The binder covered a largely helical surface of the histidine-containing phosphotransfer protein from Jatropha curcas. This surface combined a patch of aliphatic and aromatic side chains with polar and charged helix residues and an adjoining loop. All structures and effects described here came from structure prediction, and binding was never measured.

Target sequence: MVGLDLRQELKILITSLKQKGILGNNFDFLLDLRTRENPRFIVQVIYIFQHESESFIGELDRQLSQPDIDYAQVCSFAHHLTGSSARIGGSGMSLACQALLCAADDKDKDRCLEAFYGLKDHYELLKNNFNYIVEIETAIFANDSRIASRSFPGLAS

The starting design, a 64-residue minibinder, was the first parent sequence: SKKERLEIYGYQFLDEELGDDDDDDEEISQRIYNQLFFIFELLDDDDDDEEEFYEVFNSVSSRI

Predicted complex (target, then binder):
């Protein structure tokens, strides 16, 4: 039985996420920016995105729970999330954000609530898969570093 | 501040580029630019910050 290595696992995962529409091709540009497969840049970008997304989703939750919804604020937050999710390659989330933006433009509370629950579901799906990608990238880098360190096996300390 | 955060990221990314890397200075500079601009676009909707981006990039790239 031939086992998959971590690089093959990552390739299969990303391909599957693209086929499911969770990721888009913009994610490839993010991958191309890392240095010698060091995951520091990708990990930093993913954590920035998650922190910012959770802040805006929290503000959306607060606004949409009010008896008088400030639709201009909902539009503003949805517009930000549309751009940032598209930029990181979260295609499914970006479409969900656009649905909320459209509903808020129409000042349609029921559509806003439906779109917001969809947005949260898409974000959580993206977040869970990003966390897994970070784990695989970190494991690949740790193994590569350990192999380089093992090029001095005769040194006893 | 956002400018200070971006500077910190830029110097960290530069250290990674300058390690055992054989890339020439222009390739390093372009990758740092693209990395920082990617993060700049994620952090901010404020159009007034673009001059801050260039100040950060010029500071980081001067060490190449």
């Amino acid at each position: 039985m031939v086992g998959l290595d971590l690089r093959q696992e990552l390739k299969i995962l990303i391909t599957s996420l693209k086929q499911k529409g969770i990721l888009g091709n913009n994610f490839d540009f993010l991958l191309d920016l890392r240095t010698r497969e060091n995951p520091r840049f990708i990990v930093q970008v993913i954590y920035i995105f998650q922190h910012e997304s959770e802040s805006f989703i929290g503000e959306l939750d607060r606004q949409l729970s009010q008896p008088d919804i400030d639709y201009a604020q909902v539009c503003s937050f949805a517009h930000h999330l549309t751009g940032s999710s598209a930029r990181i390659g979260g295609s499914g989330m970006s479409l969900a954000c656009q649905a909320l933006l459209c509903a808020a433009d129409d000042k349609d509370k029921d559509r806003c609530l439906e779109a917001f629950y969809g947005l949260k579901d898409h974000y959580e799906l993206l977040k869970n898969n990003f966390n897994y990608i970070v784990e695989i990238e970190t494991a690949i880098f740790a193994n590569d570093s350990r192999i380089a360190s093992r090029s001095f096996p005769g040194l006893a300390s | 501040s956002k400018k200070e955060r971006l500077e910190i990221y830029g110097y960290q990314f530069l250290d990674e580029e300058l390690g055992d890397d054989d890339d020439d200075d222009e390739e390093i500079s372009q990758r740092i630019y693209n990395q920082l601009f990617f993060i700049f676009e994620l952090l901010d909707d404020d159009d007034d910050d673009e001059e801050e981006f260039y100040e950060v990039f010029n500071s980081v790239s001067s060490r190449i």

Replacements are given in binder numbering, and each mutant was compared with the parent sequence, meaning the best design up to that point.

Y9D+D21T changed a tyrosine in the first helix, which packed against target Q44 and I48 and hydrogen-bonded to Q44, and a loop aspartate that formed a salt bridge with target R36. The mutant ranked far worse and could not be placed reliably on the target. Losing either the ring or the ion pair may have been responsible.

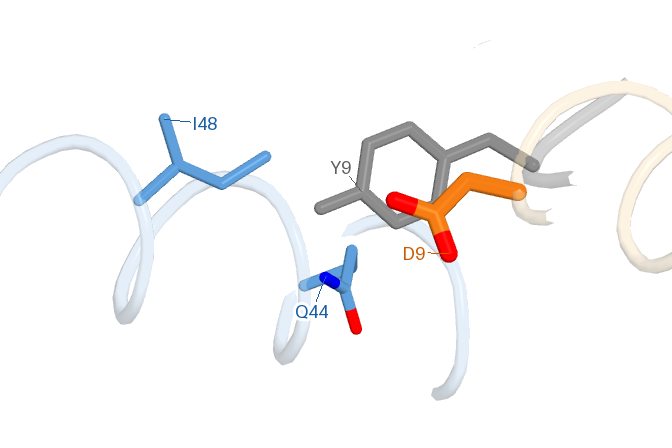
Y9D near target Q44 and I48, with the mutant laid onto the earlier pose; in close-ups the old side chain is gray, the new one orange and target residues blue. The close-ups each come from a single predicted structure, whose polar contacts are dashed; the text follows the consensus of the predictions, so the two can differ.

E41G removed a second-helix glutamate that lay against target R87 and formed a salt bridge with it. Predicted affinity fell sharply, and no dependable binding mode emerged. Glycine can neither pair with arginine nor support a helix well, and both shortcomings probably mattered.

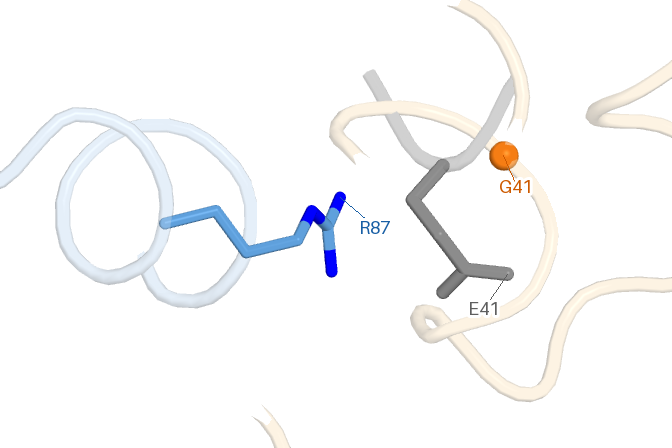
E41G beside target R87.

I32T+E41G combined the same loss of the partner for target R87 with a change at second-helix I32, which had no persistent target contact. Predicted binding was much weaker, again with an uncertain pose. Because E41G alone had done as much, little could be learned about I32T.

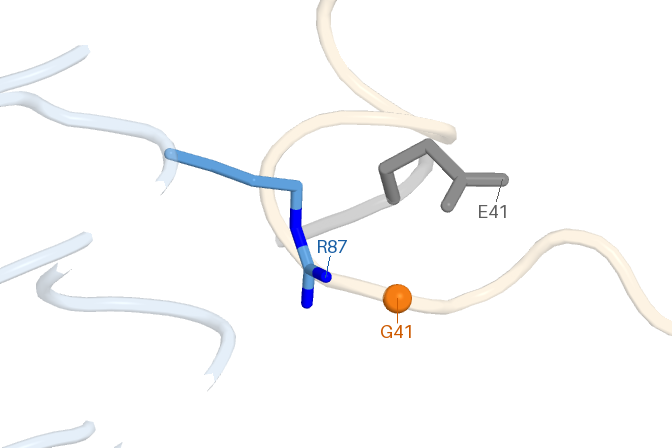
E41G, from the double mutant, beside target R87.

F13L+D46G altered a first-helix phenylalanine resting on target F41 and a loop aspartate with no lasting contact. Predicted affinity rose, and this mutant became the parent sequence. L13 still met target F41, while G46 grazed target H79. Binder E16 moved from target R40 to N38, binder R31 gained contact with target T35, and binder Y9 left target Q44. A smaller side chain or a more flexible loop may have let the binder settle differently, but neither replacement could be credited alone.

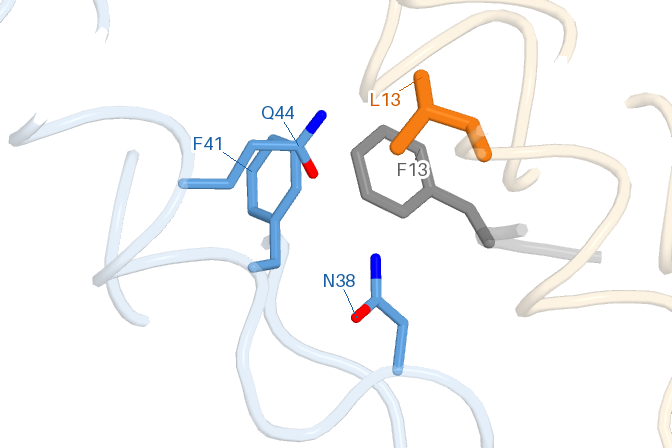
F13L with target N38, F41 and Q44.

R5K exchanged the first-helix arginine that formed a salt bridge with target E52. The ranking was essentially unchanged, and the parent sequence was kept. Lysine made the same bridge, suggesting that either positive side chain could serve.

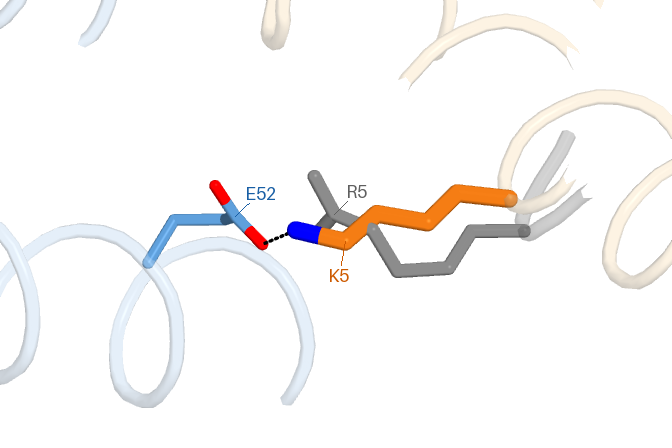
R5K beside target E52.

D20N+N34R replaced a loop aspartate without steady contacts and a second-helix asparagine that only brushed target L33. The pair was expected to hurt binding and was dropped. N20 lay against target E37 and hydrogen-bonded to its backbone, whereas R34 stayed marginal. Binder E17 lost its hydrogen bond and packing with target T35, which may have offset the gain, although the cause remained uncertain.

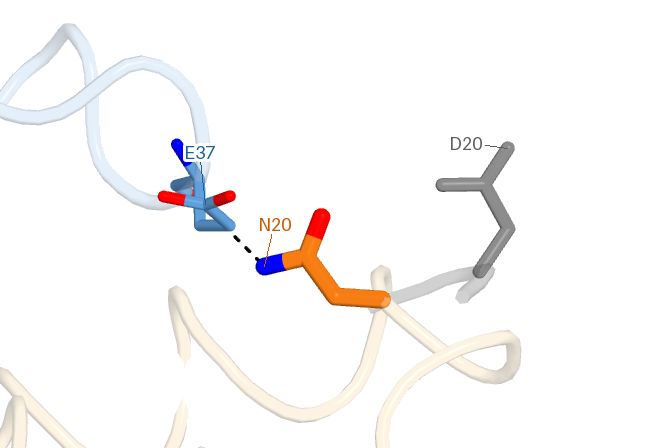
D20N beside target E37, with the old binder laid onto the new pose.

D45G removed a loop aspartate that hydrogen-bonded to target H80. Predicted affinity held level, so the parent sequence stood. Glycine made only glancing contact with target H79, H80, G83 and S84, implying that the hydrogen bond added little or that loop flexibility made up for it.

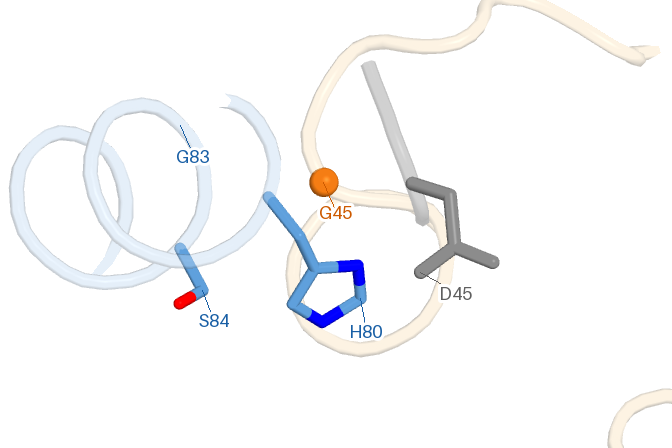
D45G near target H80, G83 and S84, with the old binder laid onto the new pose.

L13F+E16T restored phenylalanine at the position facing target F41 and shortened the first-helix residue lying against target N38. This mutant ranked worse and was set aside. Both new residues kept the same partners, so the contacts did not explain the decline. It was compatible with a preference for leucine at 13, but threonine, a poor helix former, could also have contributed.

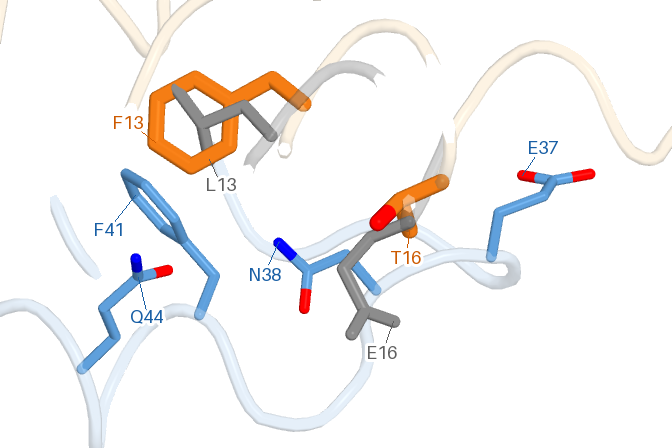
L13F+E16T with target E37, N38, F41 and Q44.

L43M changed a second-helix leucine that packed against target E52 in the parent sequence. Predicted binding weakened, and leucine was retained. Methionine scarcely reached target E52 and H80; its flexible, unbranched chain probably filled the space less snugly.

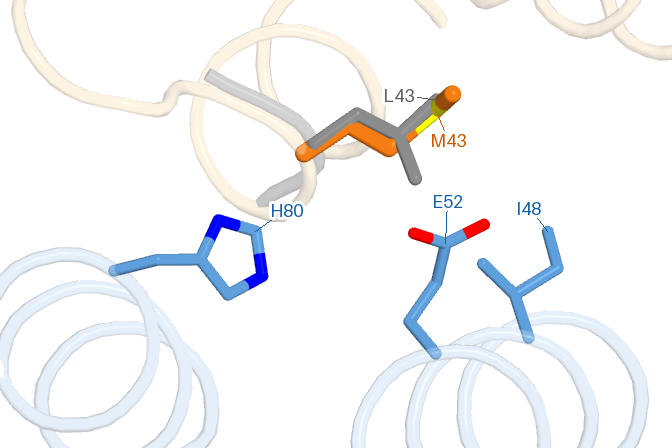
L43M with target I48, E52 and H80.

Q12Y placed an aromatic ring at a first-helix position with no consistent target contact. The mutant ranked alongside the parent sequence and was not adopted. Tyrosine packed against target Q44 and hydrogen-bonded to it, but contact with this flexible polar side chain apparently brought little net benefit.

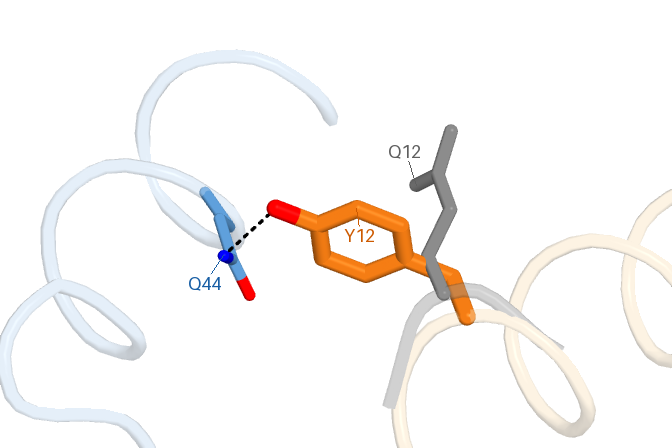
Q12Y beside target Q44.

F37D+D44Q replaced a second-helix phenylalanine with no stable target contact and a loop aspartate that skimmed target H80. Predicted affinity dropped steeply. The binder took a different pose, in which neither new residue held a contact. Exchanging a large hydrophobic residue for a charge may have disturbed the binder's own fold, though D44Q could not be excluded.

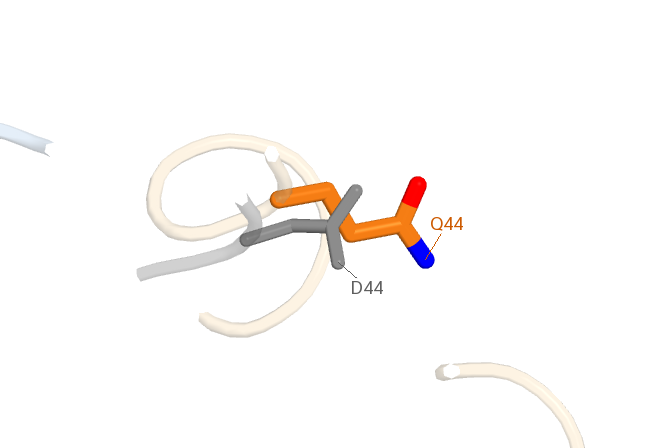
D44Q, with the old binder laid onto the new pose and no target residue close enough to be drawn.

K2M changed a lysine near the start of the first helix that did not regularly touch the target. It was expected neither to help nor to hurt, and was not kept. Methionine made no steady contact either, as would fit a position outside the interface.

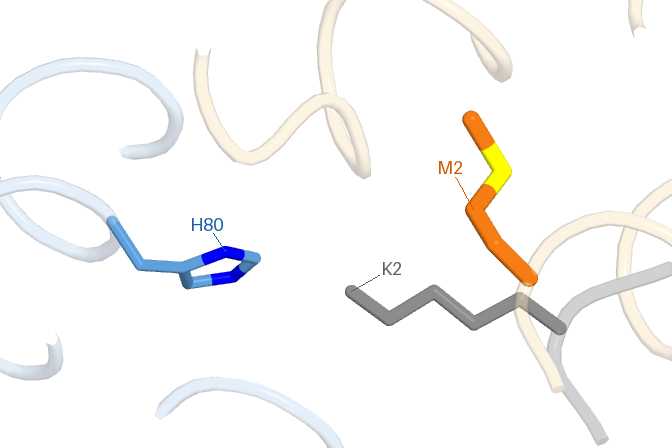
K2M with target H80.

Q35F replaced a second-helix glutamine that hydrogen-bonded to the backbone of target L33 and packed against target F41. The mutant ranked far below the parent sequence, with no trustworthy pose. A phenyl ring cannot supply that hydrogen bond, and it may also have been too bulky for the site.

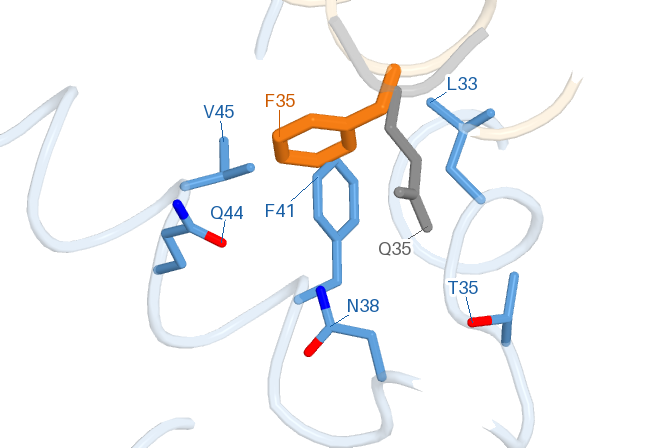
Q35F among target L33, T35, N38, F41, Q44 and V45, with the mutant laid onto the earlier pose.

L42M altered a second-helix leucine seated against target F49, S84 and R87. Predicted binding was about as strong as before, and leucine stayed. Methionine kept those partners and also reached target V45, I48 and I88. Elsewhere, binder Y9 gained a hydrogen bond to target E52 while binder E17 lost hold of target T35, so gains and losses may have cancelled.

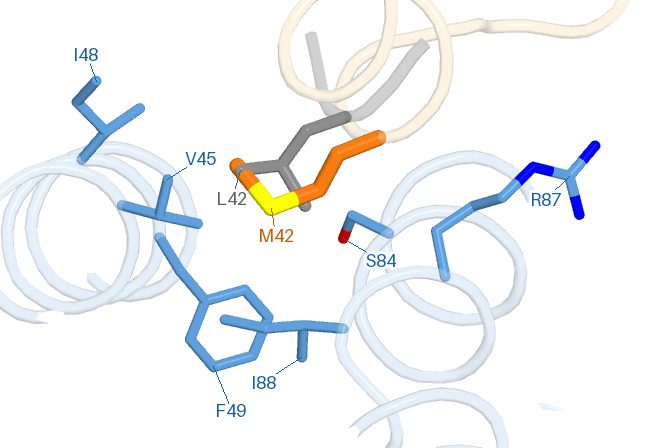
L42M among target V45, I48, F49, S84, R87 and I88.

E16I replaced the first-helix glutamate lying against target N38. Predicted binding was stronger, and the mutant became the parent sequence. Isoleucine kept that contact, while binder I39 gained packing with target F41 and binder L42 with target I48. Binder E17 no longer sat close to the like-charged target E37, although binder R31 lost a salt bridge to that residue. Less negative charge near the target loop and tighter hydrophobic packing were plausible reasons. Removing the charge was not necessarily sufficient, since T16 had appeared in a lower-ranked mutant, albeit together with L13F.

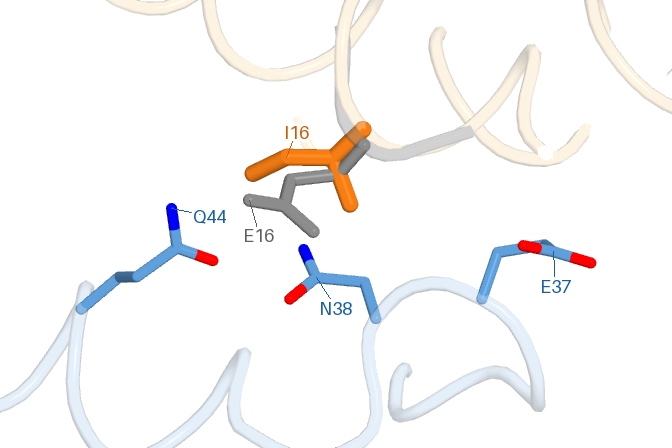
E16I with target E37, N38 and Q44.

D45G was then made in the new parent sequence, where the aspartate still hydrogen-bonded to target H80. Once more predicted affinity hardly moved, and D45 was retained. Glycine again only grazed target H79, H80, G83 and S84, supporting the view that this hydrogen bond was dispensable.

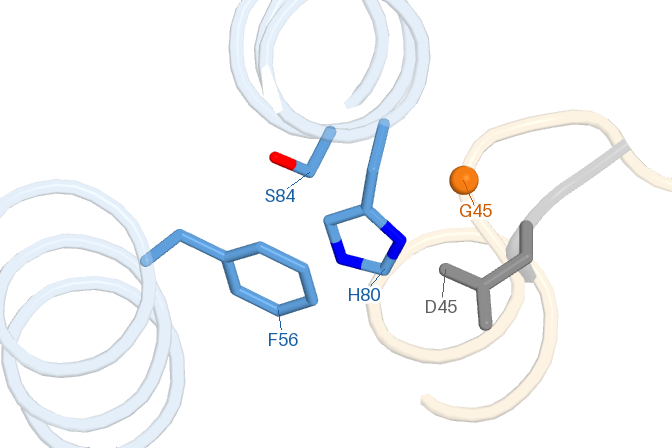
D45G with target F56, H80 and S84.

E17H changed the first-helix glutamate that packed against and hydrogen-bonded to target T35. The ranking stayed about the same, and the replacement was not carried forward. Histidine preserved the hydrogen bond but packed against target E37. Binder D20 gained a salt bridge with target R36, while binder R31 came near that same positive residue and binder E41 lost packing with target R87. Hydrogen bonding thus seemed more relevant than charge at position 17.

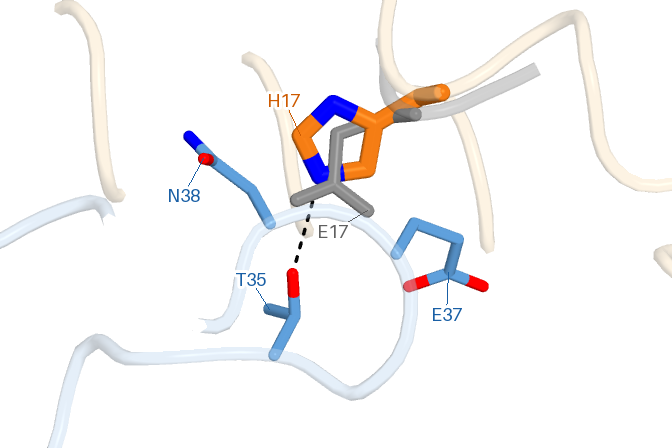
E17H with target T35, E37 and N38.

The best design overall carried F13L+E16I+D46G, ranked far better than the starting design and had a confidently predicted interface.

Final sequence: SKKERLEIYGYQLLDIELGDDDDDDEEISQRIYNQLFFIFELLDDGDDDEEEFYEVFNSVSSRI

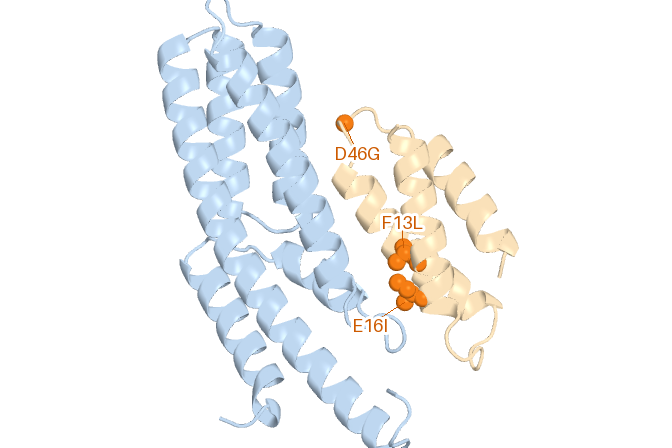
The whole final complex, with the target pale blue, the binder pale orange and side chains that differ from the start as orange spheres.

Taken together, the predictions favored a hydrophobic center flanked by specific polar partners. Binder F38 covered target L30, L33, V45 and R87, and binder I39 covered target F41 and I48, although neither position was varied. Leucine or methionine suited position 42, against target F49 and S84, whereas leucine was preferred at 43. On the first helix, the favored arrangement was isoleucine at 16 against target N38 and, on evidence from paired replacements only, leucine at 13 against target F41 and tyrosine at 9 against target I48.

The clearest polar preferences were glutamine at 35 for the backbone of target L33 and glutamate at 41 for target R87. Either arginine or lysine at 5 served target E52, and either glutamate or histidine at 17 hydrogen-bonded to target T35. Positions 2, 12 and 45 tolerated the changes tried. The predictions argued against glycine at 41, a bulky ring at 35 and methionine at 43, and, less directly, against aspartate in place of the aromatic residues at 9 and 37.